The target was a phage tail assembly protein from Psychrobacter, possibly a single domain of it.

Target sequence: MSKDTSAATIEELKEKDDATAPPALPINPDIETVEFDNPIIRGNLTIAEVNINKPKTGALRGLSLADLLKLDVDTVIKLVPRVSTPPLTENEVAALDPADFLSISTAVVGFFASKDQRAKARQEAETAKAEASPTA

Starting minibinder: SSRSRRIRRAKRAIRRLTQYLYRIIINAENGDDDDEDDDVAFFSADELRVMRAEAPANAKKLLRKVKSQ

Predicted starting complex, target first:
């Protein structure tokens, strides 16, 4: 019983939880700002931070909410461009320092902590499934 | 050094992710305590099991990359 590997993995992450952690939800319900330790260089422009916006109806088109919530890297790379201001490219997201990638992943996942956002994501997934099969 | 700052930020990000995932998973498993019409089970039991197993593993993989740099 005490040797359940799956339960031990979950508990390991929970044990690192700090009682002083900030609130889980964004202060501005529509925007979460992510500052990069390693800014993105885009030609003459340096992007040291981005705003992650509340996902719009089509943000999860072709993507799985379950894949996002398990931190599938490919899913994060595809989603962040749709929800960032300024919009990042997939290549830029893929090239982020791993710590910055984690920060931006956290911000994106945080928008799905509310029931309203999960309901919208569910509707988008059902719509995308219907669209994916129209040519039979 | 900047390495220590990166590791601290990565650990904080993982703590926040764990809190978000825990909230999402618990709400999906238990239903909502609200009296409003509630979510139908949004995720299957198999999806919840996979998320519980794979999210921490993927987060640990990213943290290892942070520590190795």
């Amino acid at each position: 019983m005490s040797k359940d590997t799956s339960a031990a993995t979950i508990e390991e992450l929970k044990e690192k939880d700090d009682a002083t952690a900030p609130p889980a939800l964004p202060i501005n319900p529509d925007i979460e700002t992510v500052e990069f330790d390693n800014p993105i260089i885009r030609g003459n422009l340096t992007i040291a931070e981005v705003n992650i916006n509340k996902p719009k109806t089509g943000a999860l088109r072709g993507l799985s909410l379950a894949d996002l919530l398990k931190l599938d890297v490919d899913t994060v790379i595809k989603l962040v461009p749709r929800v960032s201001t300024p919009p990042l490219t997939e290549n830029e997201v893929a090239a982020l320092d791993p710590a910055d990638f984690l920060s931006i992943s956290t911000a994106v996942v945080g928008f799905f902590a509310s029931k309203d956002q999960r309901a919208k994501a569910r509707q988008e997934a059902e719509t995308a499934k219907a669209e994916a099969s129209p040519t039979a | 050094s900047s390495r220590s700052r990166r590791i601290r930020r990565a650990k904080r990000a993982i703590r926040r992710l764990t809190q978000y995932l825990y909230r999402i998973i618990i709400n999906a498993e238990n239903g909502d305590d609200d009296d409003e019409d509630d979510d139908v089970a949004f995720f299957s039991a198999d999806e919840l099991r996979v998320m519980r197993a794979e999210a921490p593993a993927n987060a640990k993989k990213l943290l290892r990359k942070v520590k190795s740099q």

All the structures and binding effects here were computed, and would need confirming by experiment.

The first mutant combined I24W, D39W and E54N, and its predicted binding was weaker than that of the starting design, our baseline. Binder I24 had nestled against the target's L69, F112 and A113, while D39 and E54 had formed salt bridges with target R118 and K70. Crowding and lost charge were both plausible causes, but the mutant could not be placed reliably.

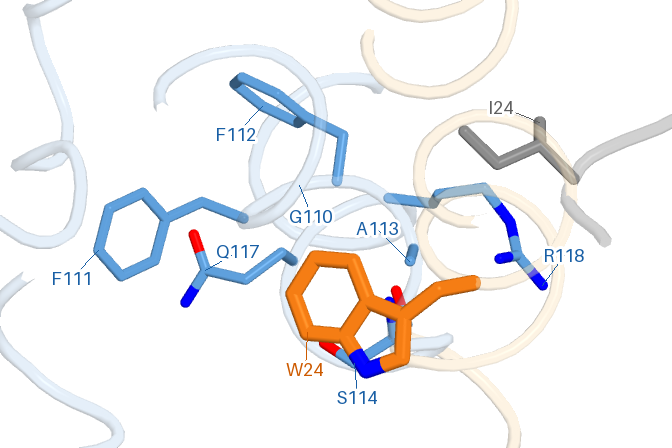
I24W is overlaid on the earlier pose near target F112 and A113, with the old side chain gray, the new one orange and target residues blue. Throughout, dashed lines are the polar contacts of just the one model drawn; the discussion ignores those that don't recur across predictions.

Next came L62Y with Q69W, which also ranked worse. L62, in the binder's second helix, had rested on target F101 and L102, whereas Q69 only grazed the target. Tyrosine may have been too large or polar for that hydrophobic patch, though the pose was uncertain and neither mutation was tested alone.

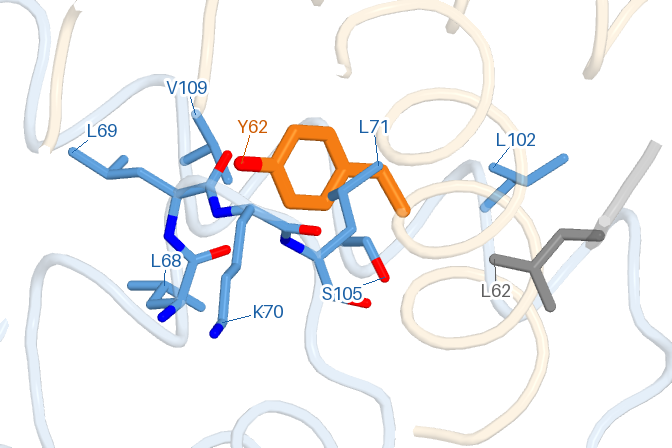
L62Y is overlaid on the earlier pose near target L71 and L102.

E54V by itself was expected to reduce affinity. The glutamate, also in the second helix, had both lain against target K70 and paired with its charge. No dependable pose emerged, but valine cannot form that salt bridge, which suggested that the pairing mattered.

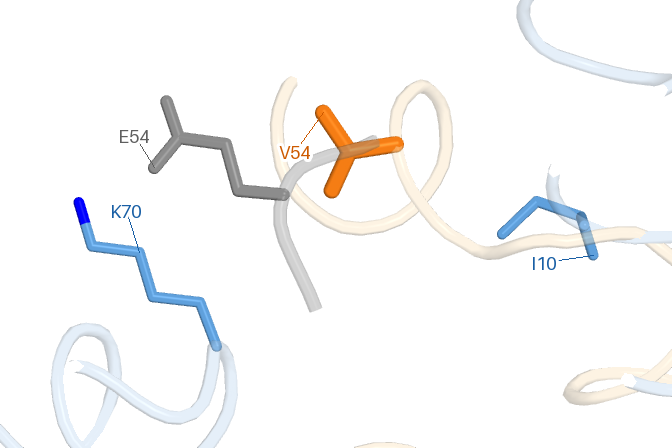
E54V is overlaid on the earlier pose beside target I10 and K70.

R6Y, early in the first helix, brought a predicted loss. The arginine had formed a salt bridge with target D97. Although the new binding mode was unresolved, a neutral ring was probably a poor substitute for a positive charge there.

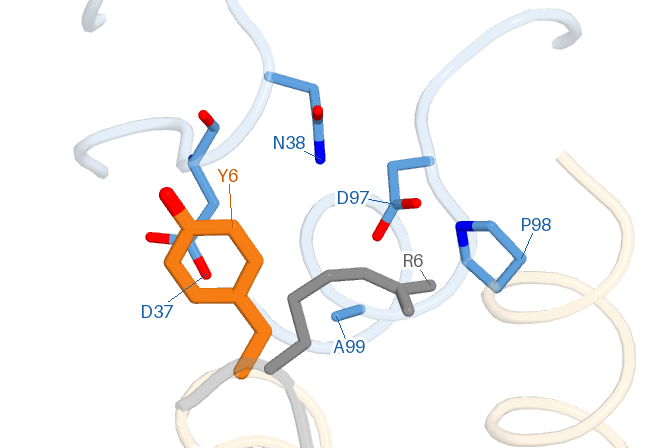
R6Y is overlaid on the earlier pose near target D37, D97 and A99.

With Q19R, F42G and E54D, predicted affinity decreased. Binder Q19 had been peripheral, but F42, in the loop, had leaned on target L65 and R118. Glycine removed that ring, and aspartate kept the charge at 54 while shortening its reach toward target K70. Without a trustworthy pose, the causes stayed entangled.

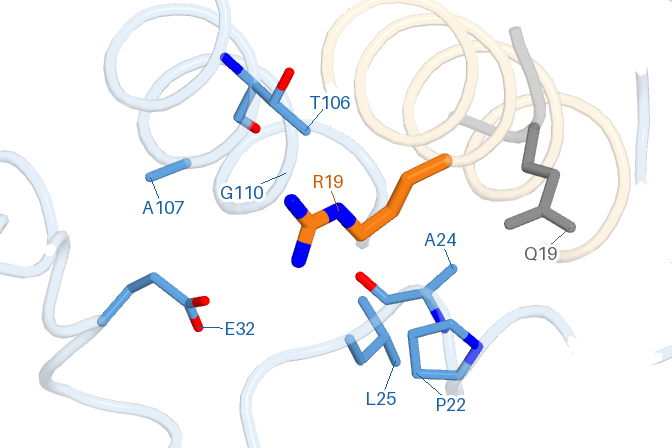
Q19R is overlaid on the earlier pose near target P22 and A24.

R5Y left predicted binding about the same, so the baseline stayed. The salt bridge to target D37 gave way to a glancing contact, while binder R9 gained a hydrogen bond to target S103. Either the bridge was dispensable or the new bond made up for it.

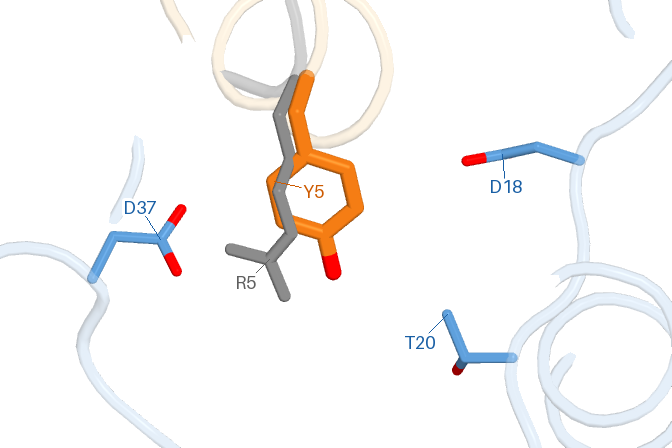
R5Y is shown near target D37, with the old binder laid onto the new pose.

R15K with Y22R ranked about level and was not kept. Binder R15 had touched target D17, and Y22 had brushed target K14. Neither replacement held a steady contact, the pose shifted, and binder Y20 left target V109. Those contacts apparently contributed little here.

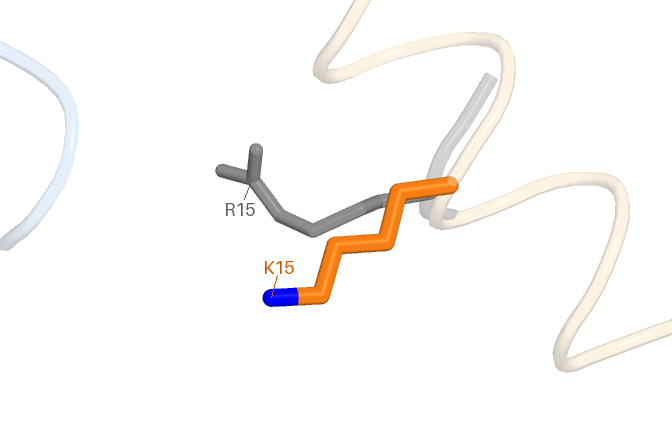
R15K is shown with the old binder laid onto the new pose and no target residue close enough to draw.

M51I produced a large predicted gain and became the baseline. In the second helix, methionine had contacted target L69, and isoleucine reached both L69 and A66. Its compact, less flexible side chain probably fitted this hydrophobic surface more snugly. Elsewhere, binder R6 settled against target D37, and binder R16 lost touch with target T106.

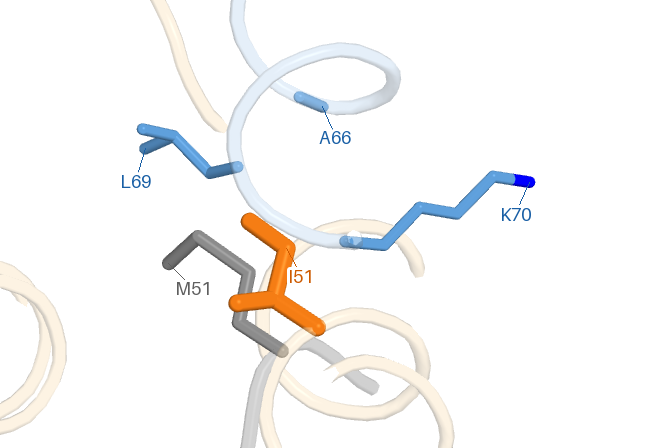
M51I is shown beside target A66, L69 and K70.

Y20F, I51Q and L62F together ranked far worse. Binder Y20 had covered target T106, V109, G110 and A113, and L62 had met target F101 and L102. Putting a polar glutamine against target A66 and L69 was a reasonable suspect, but so were the other mutations, and no convincing pose was found.

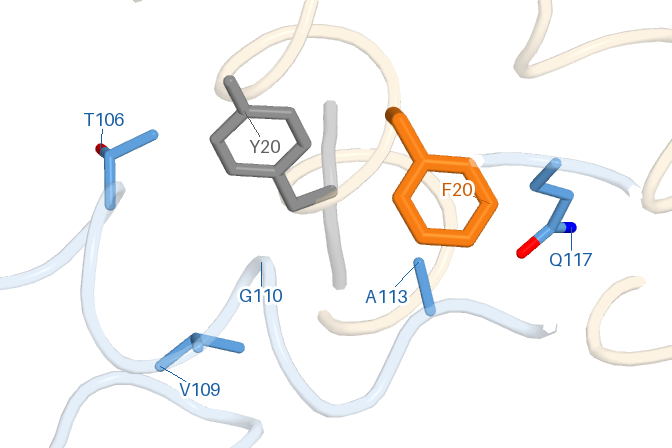
Y20F is shown near target T106, V109, G110 and A113.

For D39G, F42I and I51L, predicted binding was weaker. In this baseline, binder D39 and F42 only skimmed the target. G39 made no lasting contact, I42 reached target R118 and A119, and L51 added target K70 to A66 and L69. These extra contacts did not explain the loss.

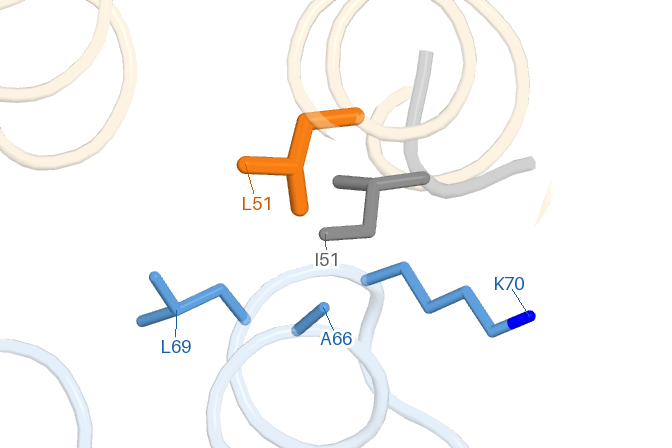
I51L is shown beside target A66, L69 and K70.

R16P with E47A was expected to reduce affinity sharply. Binder R16 had paired with target E32, and E47 had rested on target A66. The pose was unresolved, but proline would remove that salt bridge and probably disrupt the first helix. The alanine's share remained unknown.

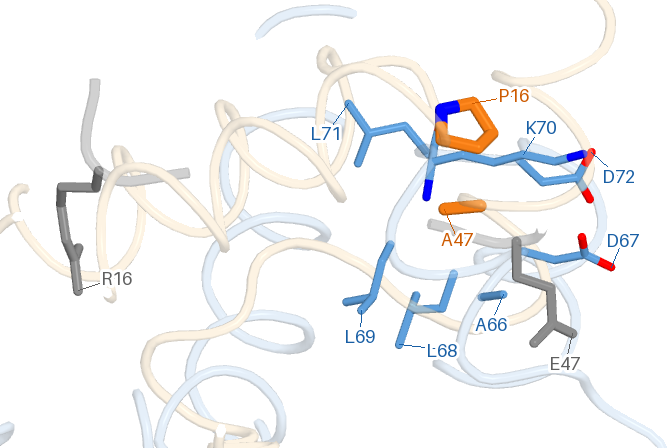
The R16P and E47A mutant is overlaid on the earlier pose, with target A66 through D72 drawn.

With D39A and F42E, predicted affinity increased, and both entered the baseline. Each old loop residue had made only marginal contact. A39 stayed clear of the target, but E42 formed a salt bridge with target R118, and binder L62 gained contact with target P98. Moving the negative charge along the loop may have positioned it better, though neither mutation was isolated.

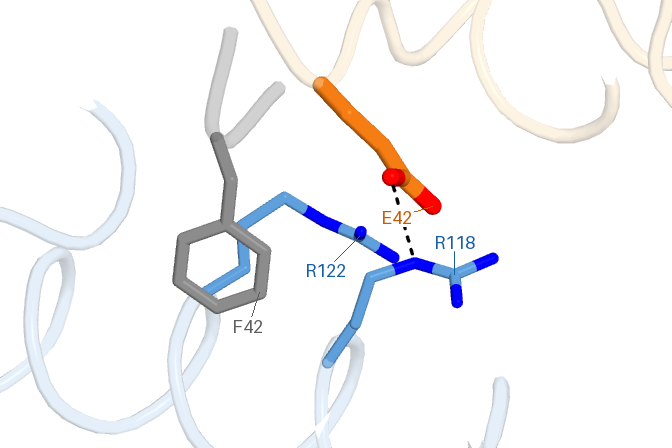
F42E is shown near target R118 and R122, with the old binder laid onto the new pose.

Y20F with E42Q gave a predicted loss. Phenylalanine kept the tyrosine's contacts, whereas neutral Q42 let go of target R118. The pose shifted, and binder L62 left target P98. This supported a role for the salt bridge, without ruling out one for the tyrosine's hydroxyl.

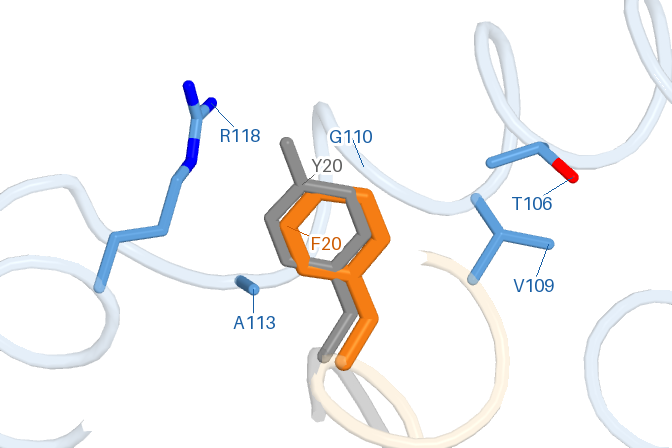
Y20F is shown near target T106, V109, G110 and A113, with the old binder laid onto the new pose.

Predicted binding was much weaker with I14F, R23E and A55F. Binder F14 largely lost isoleucine's hold on target L102, E23 met target Q117, and F55 lay on target L71 instead of K70. The binder shifted, gaining some contacts along its first helix but losing those from E42 to target R118 and F43 to target A66. The bulky rings may have forced that move.

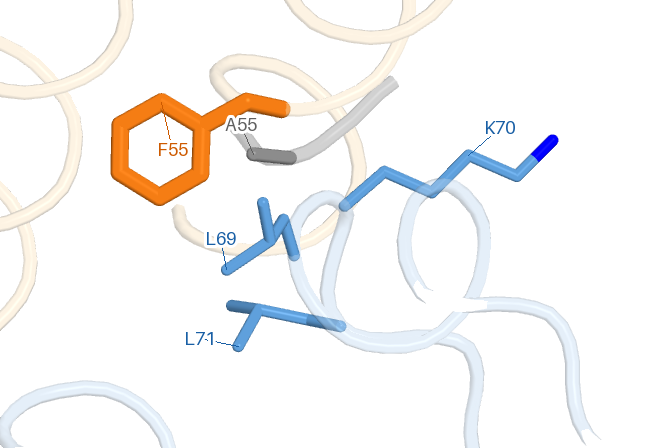
A55F is shown beside target L69, K70 and L71.

R6Y, now joined by Q19S and R23W, ranked far worse. Binder Y6 touched target A99 and hydrogen-bonded to target D97, replacing arginine's salt bridge, while S19 and W23 made little or no contact. The pose moved, separating binder L62 from target P98. As with R6Y alone, the missing charge was a likely contributor.

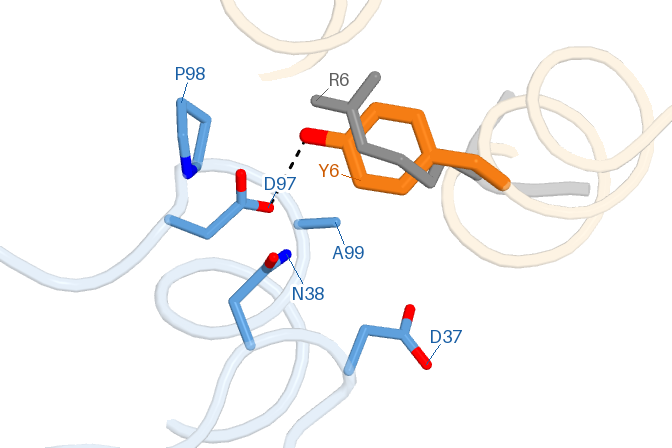
R6Y is shown near target D37, D97 and A99, with the old binder laid onto the new pose.

R9T, D35E and E36N were expected to enhance affinity, and all were carried forward. Binder R9 had bonded to the backbone of target E35 and formed a salt bridge with target D37. Threonine instead hydrogen-bonded to D37 and touched target A99. Binder R5, A10 and T18 also gained contacts, so the smaller residue may have let the helix sit closer. The loop mutations had no steady target contact before or after, but could have helped indirectly.

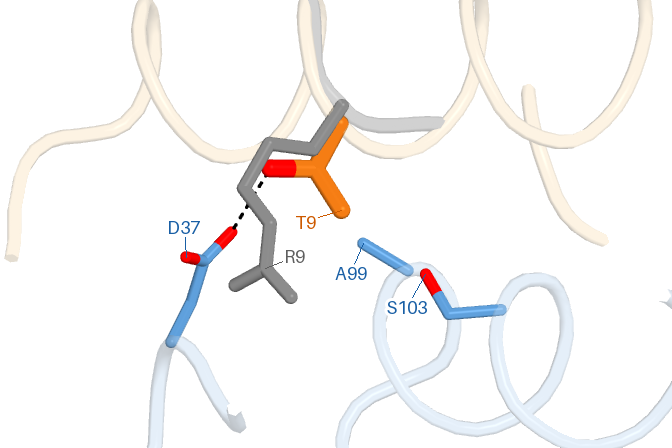
R9T is shown near target D37, A99 and S103, with the old binder laid onto the new pose.

Q19E with E54V caused a large predicted loss. Binder Q19 had by now settled on target P23, and E54 still paired with target K70. The mutant had no reliable pose. Losing that salt bridge fitted the earlier E54V result, and the added charge at 19 may have compounded it.

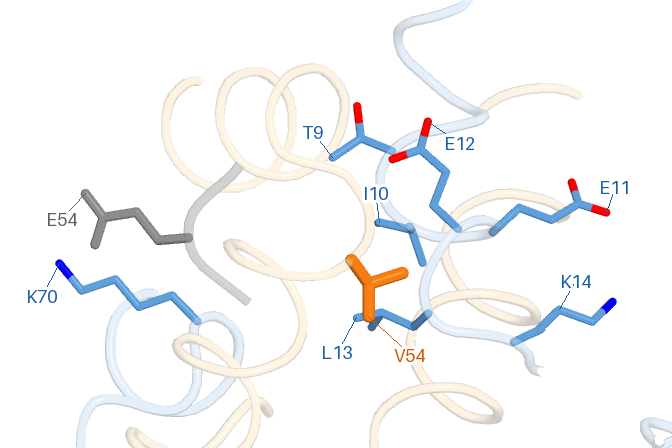
E54V is overlaid on the earlier pose near target I10 and K70.

The best design therefore carried R9T, D35E, E36N, D39A, F42E and M51I. It ranked far better than the start, with a confidently predicted interface.

Final minibinder: SSRSRRIRTAKRAIRRLTQYLYRIIINAENGDDDENDDAVAEFSADELRVIRAEAPANAKKLLRKVKSQ

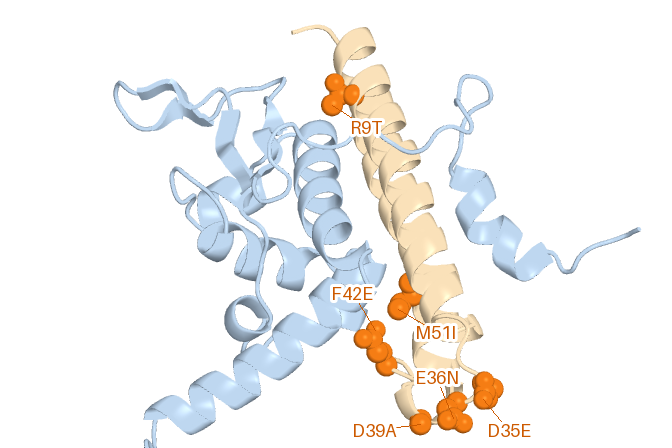
The final complex is shown with the target pale blue, the binder pale orange and the changed side chains as orange spheres.

So what did this target want? The predictions favored hydrophobic side chains against its helices, most clearly isoleucine at binder position 51, facing target A66 and L69. Binder L17, L21, I24 and F43 covered the surface around target L69, L71 and V109, binder Y20 lay across target T106 and G110, and binder I14 and L62 met target L102. Several of these were never mutated, so their importance rested on the modelled structure.

Around that core, the predictions favored particular charges: glutamate at binder 54 for target K70, arginine at binder 6 for target D97 and, less certainly, glutamate at binder 42 for target R118 and arginine at binder 16 for target E32. A small polar threonine appeared to suit binder 9. The main thing to avoid was giving up those charge pairs. Larger aromatics at binder 14, 24, 55 or 62, glutamine at 51 and proline at 16 were also disfavored, although each was seen only alongside other mutations.